# Minibinder design against a DUF1858 domain-containing protein

The target is a DUF1858 domain-containing protein from Myxococcota.

Target sequence: MRDGPDLGLRRVPTEALQTMLRQLHRGQLACPITPVALAGLGLQDLSESIMNGLRGLDAAGVRAVLVAVLGERTPR

Starting binder sequence: SAADVRLSRRQRRHASRFLRWLMRFLARKGYSPSQAREFFRRQRDIIMEALRAAGFTPSEANRAIREAIRSYPRIRRRARAQ

Here is the predicted structure of the unmutated complex.
């Protein structure tokens, strides 16, 4: 059972998060996310960190976490 | 518009869940209502793109964002009590 939005993605590079969000918007990132799908995006080196943050989430949950993390990174 | 009325129930539920999760995330991080309004303002492009990808028209997305901002104080109180 997860305690709410998982913030483990803070160590994942912004470019990787943007790639995932872009593919999700295109309908080309299946959720729940799998390591195989991440490898298909060239993100295999980040797979453990990404899975720690997004394991088990449906598309709405993945989108919300990605938007929240990316939004916190944007300068004022 | 007639297209707005025909947006699937699944698409609307998905977009509503996205905003609800986002507000809960902000609430758990301790954002005040004014800070949440500022987050939605600064990140409008990303949030709009997510809502448009979920099938919202621009008009529907703007309304959903206004409603989210308006409801945030209540969402914040519930999230902090849990």
């Amino acid at each position: 059972m997860r305690d709410g939005p998982d913030l483990g993605l803070r160590r994942v590079p912004t470019e990787a998060l943007q790639t995932m969000l872009r593919q999700l918007h295109r309908g080309q990132l299946a959720c729940p996310i799998t390591p195989v799908a991440l490898a298909g995006l060239g993100l295999q080196d980040l797979s453990e960190s990404i899975m720690n943050g997004l394991r088990g989430l449906d598309a709405a949950g993945v989108r919300a976490v990605l938007v929240a993390v990316l939004g916190e990174r944007t300068p004022r | 518009s007639a297209a707005d009325v025909r947006l699937s129930r699944r698409q609307r539920r998905h977009a509503s869940r996205f905003l609800r999760w986002l507000m809960r995330f902000l609430a758990r991080k301790g954002y005040s209502p004014s800070q949440a309004r500022e987050f939605f303002r600064r990140q409008r492009d990303i949030i709009m793109e997510a809502l448009r990808a979920a099938g919202f028209t621009p008009s529907e997305a703007n309304r959903a964002i206004r409603e989210a901002i308006r409801s945030y104080p209540r969402i914040r109180r519930r999230a902090r009590a849990q």

All structures and binding effects described here are computed predictions, and none has been measured.

## Helix 1 and the target's A59–E72 helix

The first variant combines F25N and E49K. Binder F25, on helix 1, rests against target L7, A68 and E72, while binder E49, on helix 2, lies against target H25. Predicted binding deteriorates, and the starting binder remains the working design. The variant has no reliable pose. Either the loss of an aromatic surface or the charge reversal could be responsible.

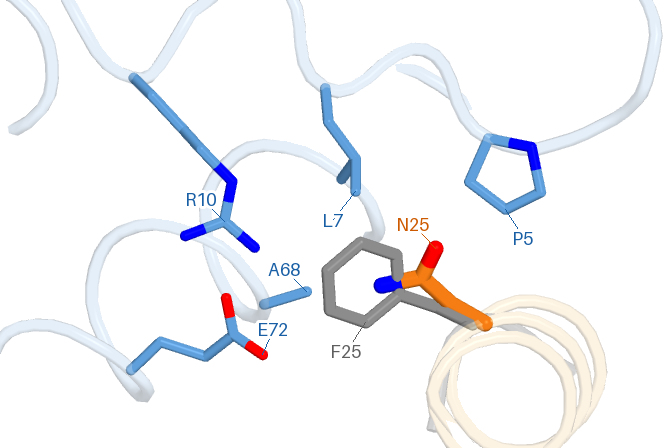
F25N is overlaid on the earlier pose near target L7, A68 and E72, with the old side chain in gray, the new one in orange and target residues in blue. Here and below, any dashes link polar atoms that lie close in one sampled model; the text counts only contacts that most of the models share.

F18E replaces a helix 1 ring that sits on target R63, A64 and V67. The complex is predicted to be less stable, and the mutation is dropped. No dependable pose emerges. Glutamate might pair with target R63, but it probably cannot cover the alanine and valine, where burying its charge would be costly.

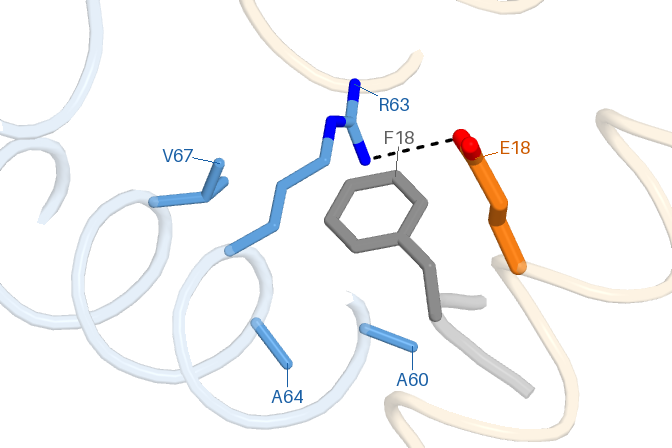
F18E is shown with target A60, R63, A64 and V67.

F18H changes the same ring, together with H14R, where the binder's histidine touches target A59 and A60. This variant is modelled as a weaker binder and is set aside. Its placement on the target is uncertain. Histidine is smaller and more polar than phenylalanine, which may suit the patch poorly, although H14R could also contribute.

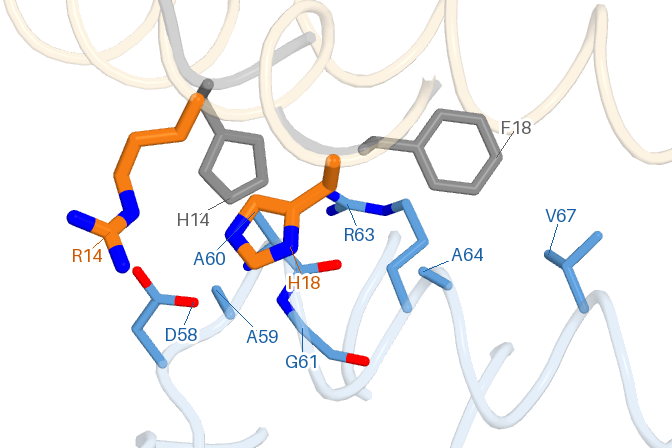
F18H and H14R are overlaid on the earlier pose beside target A59, A60, R63, A64 and V67.

L22Y alters the binder leucine that meets target V67 and A68. Computed binding worsens, so leucine stays. The variant does not settle into a convincing pose. A long, rigid ring with a polar tip probably fits this small nonpolar patch less well than leucine does.

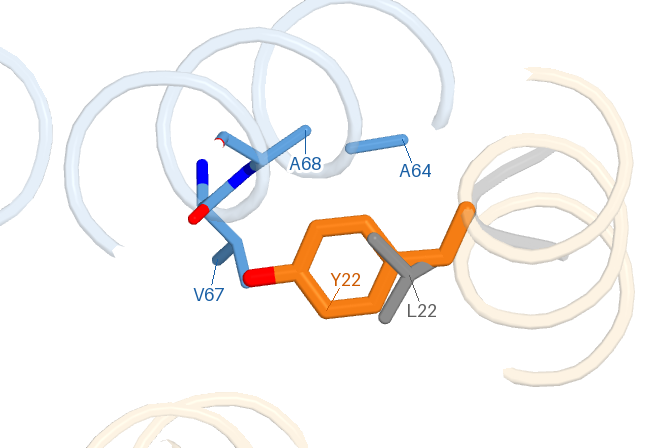
L22Y is overlaid on the earlier pose next to target A64, V67 and A68.

F25P removes the binder ring that contacts target L7, A68 and E72. The predicted complex is about as stable as before, and the working design is unchanged. The pose is different, however, with P25 now against target R63, A64 and V67. Proline tends to disrupt helices, and this result describes another arrangement, so it says little about whether the original one tolerates proline.

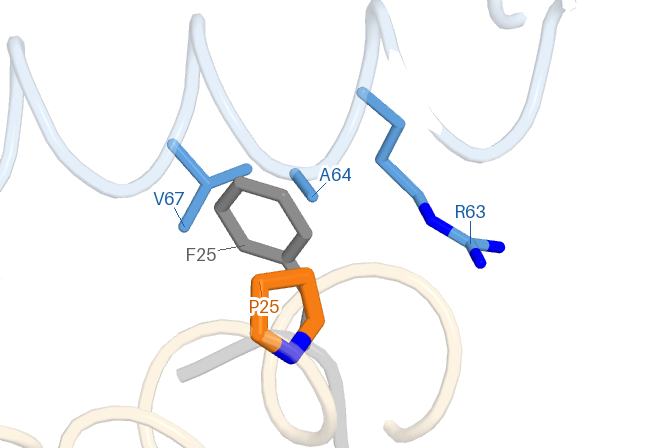
F25P is shown near target R63, A64 and V67, with the old binder overlaid on the new pose.

W21F shrinks a helix 1 side chain that leans on target P5. The variant is predicted to be a better binder and becomes the working design. Binder F21 now lies against target A60 and G61. These small residues leave the target's helix backbone accessible, and the compact phenyl ring probably settles there more readily than tryptophan.

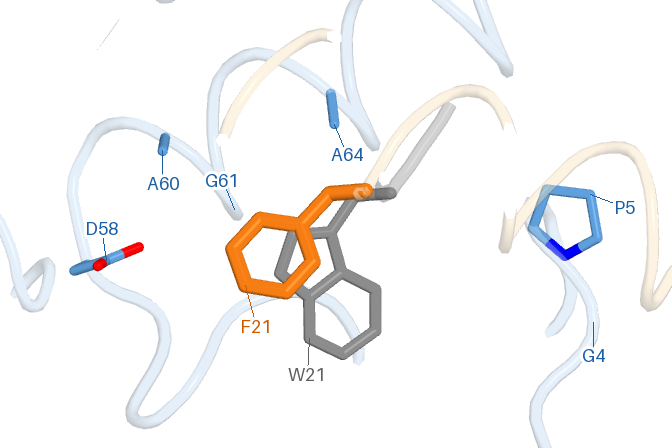
W21F is shown with target P5, A60, G61 and A64.

The next variant pairs R17N with F18Y. Binder R17 forms a salt bridge with target D58, and F18 covers target R63, A64 and V67. Predicted binding falls sharply, and neither mutation is kept. No trustworthy pose is found. Asparagine cannot make the salt bridge, and tyrosine brings a hydroxyl to a largely nonpolar site, but their effects cannot be separated.

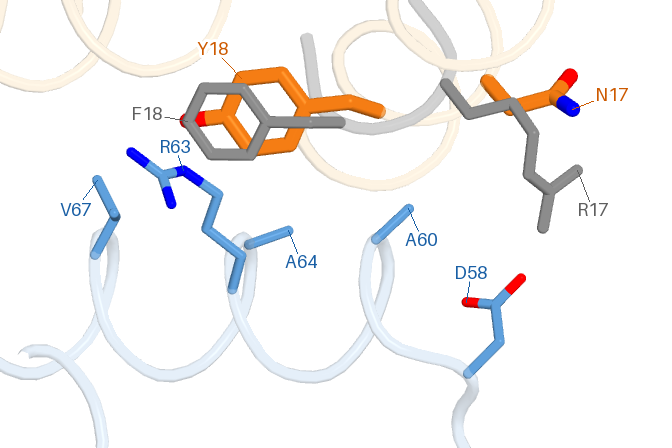
F18Y and R17N are shown with target D58, R63, A64 and V67.

## The rim around target D6, G71 and E72

F25Y and Q43N come together. In the working design, binder F25 touches target P5 and A68, while Q43, on helix 2, rests on target G71 and hydrogen bonds to its backbone. The modelled complex is much more stable, and both mutations are carried forward.

Binder Y25 contacts target D6 and A68 and hydrogen bonds to E72. Binder N43 preserves the G71 interactions and adds a hydrogen bond to target T74, while binder I46 gains contact with target L21. Tyrosine plausibly suits a site where a nonpolar surface meets acidic residues, and the shorter amide may be better placed for T74. Neither mutation is tested alone, so the gain belongs to the pair.

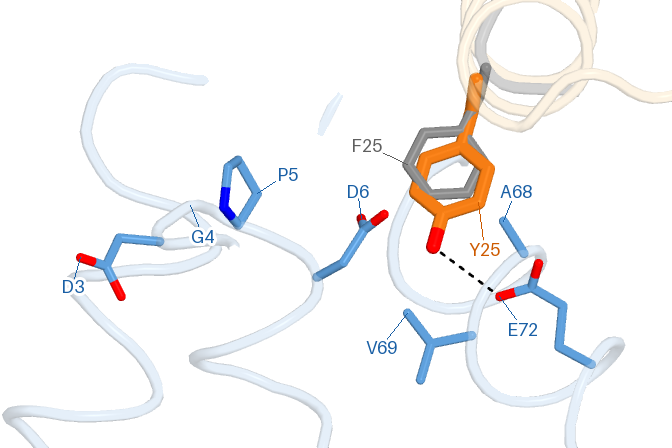
F25Y is shown with target P5, D6, A68 and E72.

K29R changes a helix 1 lysine that forms a salt bridge with target D6. The variant is expected to bind about as well as the working design and is not adopted. Binder R29 pairs with target E72 instead. Exchanging one acidic partner for another apparently brings no net benefit.

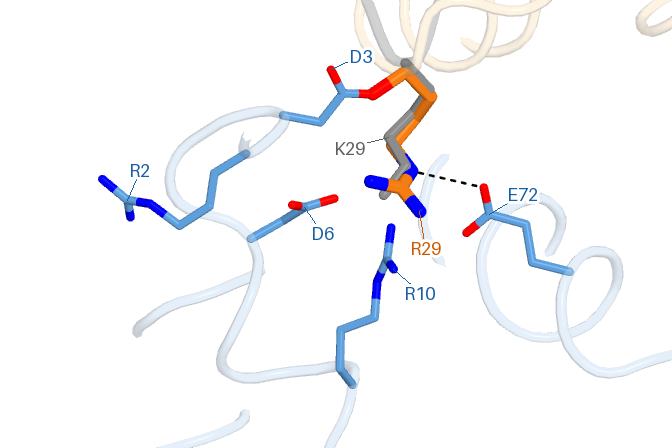
K29R is shown with target R2, D6 and E72.

K29R returns alongside A50T. The binder's lysine pairs with target D6, and its A50, on helix 2, touches target R63. Predicted binding remains comparable, and the working design stands. R29 again switches to target E72. T50 keeps the R63 contact and both touches and hydrogen bonds to target H25, but binder H14 loses its hydrogen bond to R63. Since K29R alone is neutral, the threonine's gains and losses seem to balance.

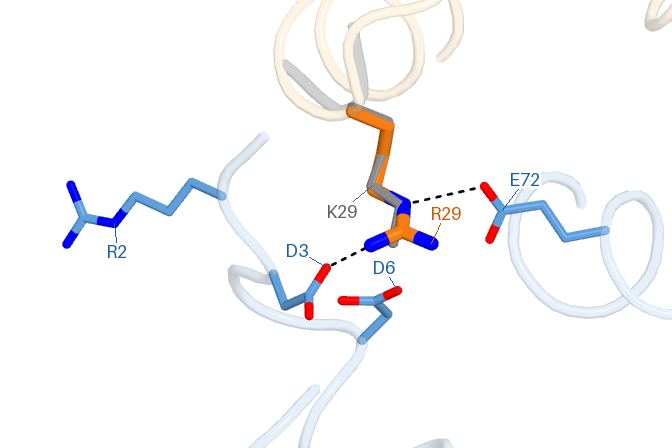
K29R, from the variant that includes A50T, is shown with target R2, D6 and E72.

## Helix 2 at target H25

A53L enlarges a binder alanine that sits against target H25. The complex is predicted to be far less stable, so alanine stays. L53 still touches H25, but binder E49 loses that contact and binder F39 loses target E72. The extra bulk probably pushes helix 2 out of position, with effects well along its length.

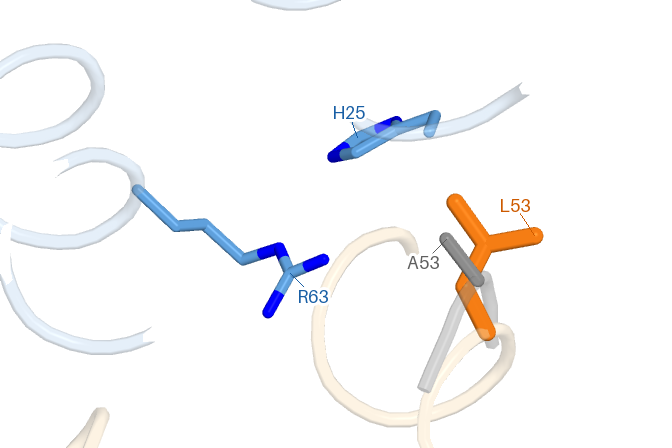
A53L is shown with target H25 and R63.

A53W changes the same alanine, this time with Y31N, which replaces a binder loop residue hydrogen bonded to target E72. The variant is modelled as a much poorer binder and is discarded. N31 makes no lasting contact with the target. W53 touches and hydrogen bonds to target H25, and binder H14 gains contact with target R63, yet these additions do not compensate. Crowding at position 53 would agree with A53L, though the lost tyrosine bond may matter too.

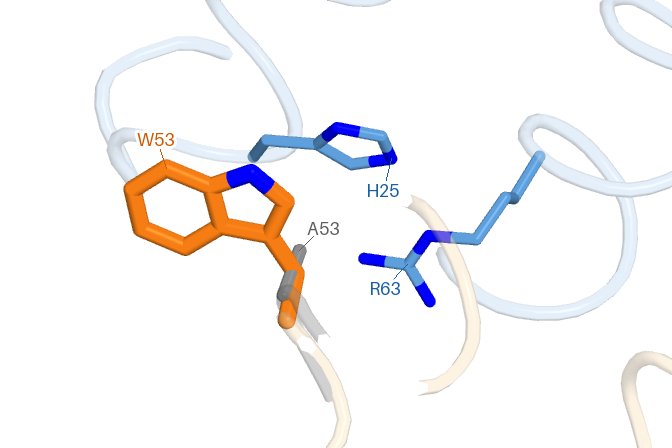
A53W is shown with target H25 and R63.

## Helix 1 along target A59–A68

H14E replaces the binder histidine that touches target A59 and A60 and hydrogen bonds to R63. Computed binding is essentially unchanged, and histidine is retained. E14 forms a salt bridge with target R63 but gives up the alanine contacts. The new charge pair seems to be worth about as much as what it replaces.

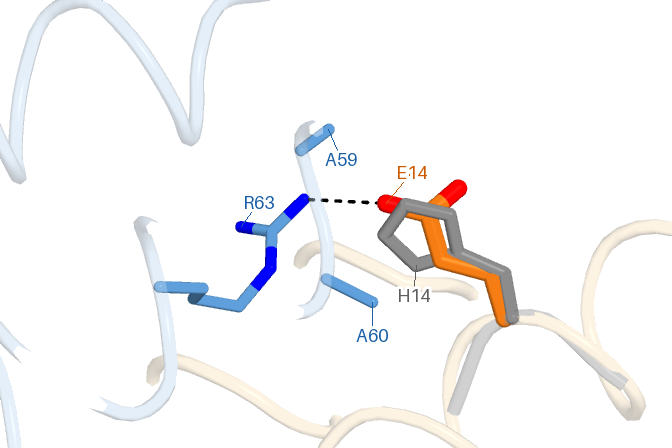
H14E is shown with target A59, A60 and R63.

L22K puts a charge where the binder's leucine meets target V67 and A68. The predicted complex is much less stable, and the mutation is rejected. The variant cannot be placed with confidence. Neither target residue can offset a buried positive charge, and together with L22Y this suggests that the site prefers a purely aliphatic side chain.

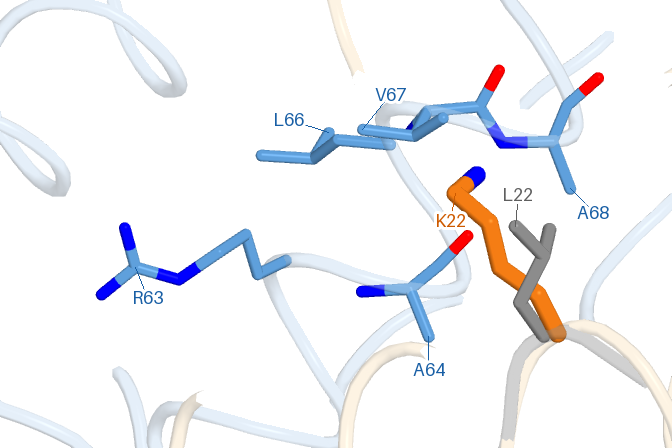
L22K is overlaid on the earlier pose near target A64, V67 and A68.

F21N and L22I alter neighboring binder residues, the first resting on target A60 and G61, the second on V67 and A68. The variant is expected to bind far more weakly and is not kept. N21 only grazes target A60, G61 and A64. I22 contacts target A64 and V67 but leaves A68, and binder Y25 gains contact with target E72. Losing the ring is a plausible cause, although isoleucine's different branching may also hurt.

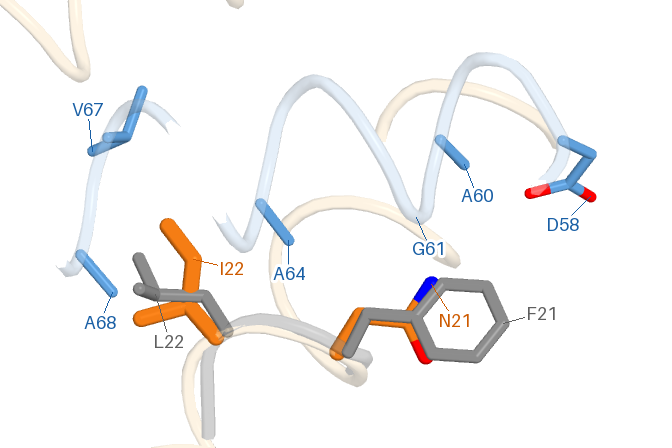
F21N and L22I are shown with target A60, G61, A64, V67 and A68.

## Helix 2 near target H25 and R63, and helix 3

A54I enlarges a helix 2 alanine that has no persistent contact with the target. Predicted binding improves, and this variant becomes the working design. I54 reaches target R63, and binder Y25 also gains contact with target E72. Arginine has a nonpolar stretch below its charged tip, which isoleucine can plausibly cover. Position 54 appears to have spare room that position 53 lacks.

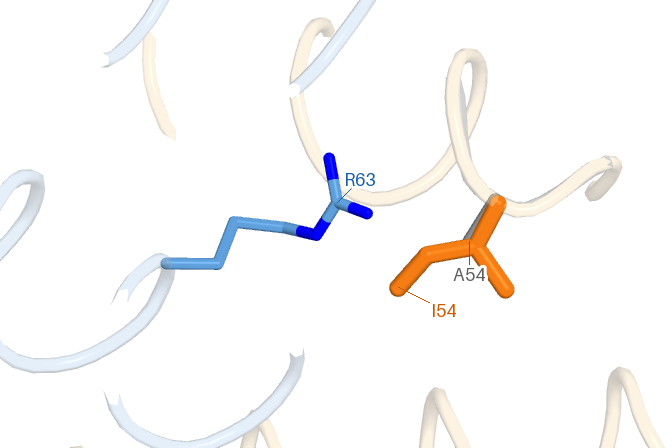
A54I is shown with target R63.

E49K, now tested alone, reverses the charge of the binder residue lying against target H25. The modelled complex is far less stable, so glutamate stays. The pose shifts, leaving K49 only brushing target G71 and E72. Binder F39 loses its contact with target E72, and binder N43 loses its hydrogen bond to T74. Lysine may be unwelcome because target H25 has arginines nearby in the sequence. This mutation could also account for the first variant's decline, leaving the effect of F25N unresolved.

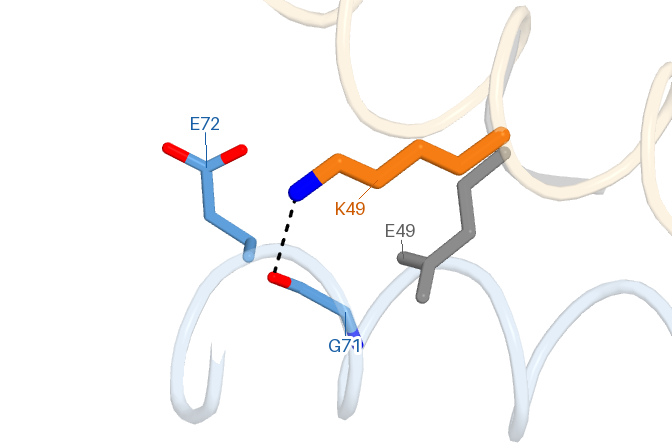
E49K is shown near target G71 and E72, with the old binder overlaid on the new pose.

A53D introduces an acid where the binder's alanine touches target H25. The variant is predicted to be a weaker binder and is dropped. D53 keeps that contact, hydrogen bonds to H25 and forms a salt bridge with target R63, but binder E49 loses H25, as it does with A53L. Even complementary chemistry apparently fails to repay the cost of a larger side chain here.

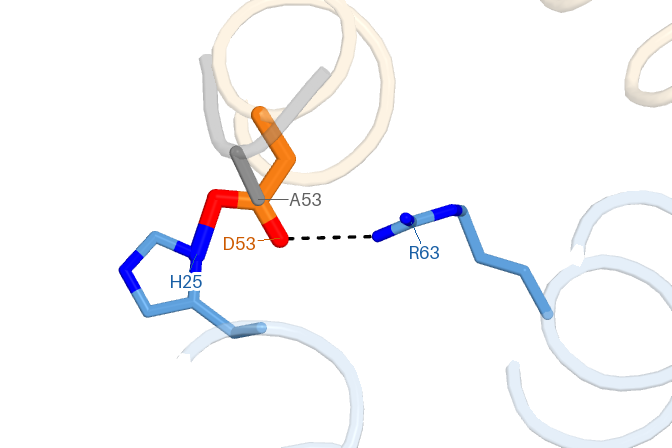
A53D is shown with target H25 and R63.

S59R and I75V change two residues on binder helix 3, neither in steady contact with the target. Predicted binding stays about level, and neither is adopted. The new side chains also make no lasting target contact, which probably explains the lack of effect.

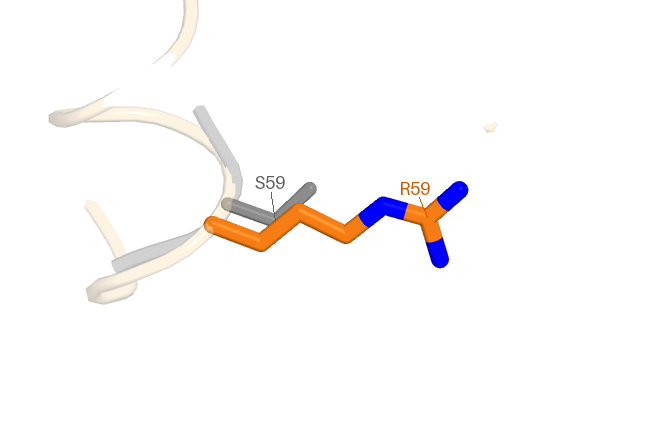
S59R is shown with no target residue close enough to be drawn.

## What the target favors

The best design carries W21F, F25Y, Q43N and A54I. It has a confidently modelled interface and is predicted to bind far better than the starting binder.

Final binder sequence: SAADVRLSRRQRRHASRFLRFLMRYLARKGYSPSQAREFFRRNRDIIMEALRAIGFTPSEANRAIREAIRSYPRIRRRARAQ

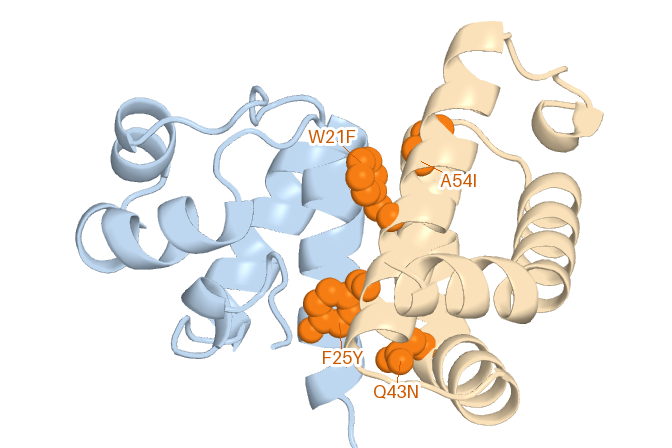
The whole final complex is shown with the target in pale blue, the binder in pale orange and the side chains that differ from the start as orange spheres.

The predictions favor nonpolar coverage of the target's A59–E72 helix. Binder F18 covers target R63, A64 and V67, F21 suits A60 and G61, and L22 fits V67 and A68. Every variant that puts a polar or charged group at one of these binder positions fares worse, though several include a second mutation. On helix 2, F39 and I46 extend the packing, and I54 adds useful bulk against target R63.

Around that core, the models favor polar partners: binder Y25 and Y31 for target E72, N43 for the G71 backbone and T74, R17 for D58, and K29 for D6. The evidence for Y25, Y31, N43 and R17 comes from paired mutations. Binder position 14 accepts histidine or glutamate, position 29 lysine or arginine, and position 50 alanine or threonine.

Near target H25, the predictions favor keeping binder A53 small and E49 acidic, and avoiding lysine at 49. A new hydrogen bond or salt bridge is not enough to justify a mutation, since those gained here often come at the expense of existing contacts.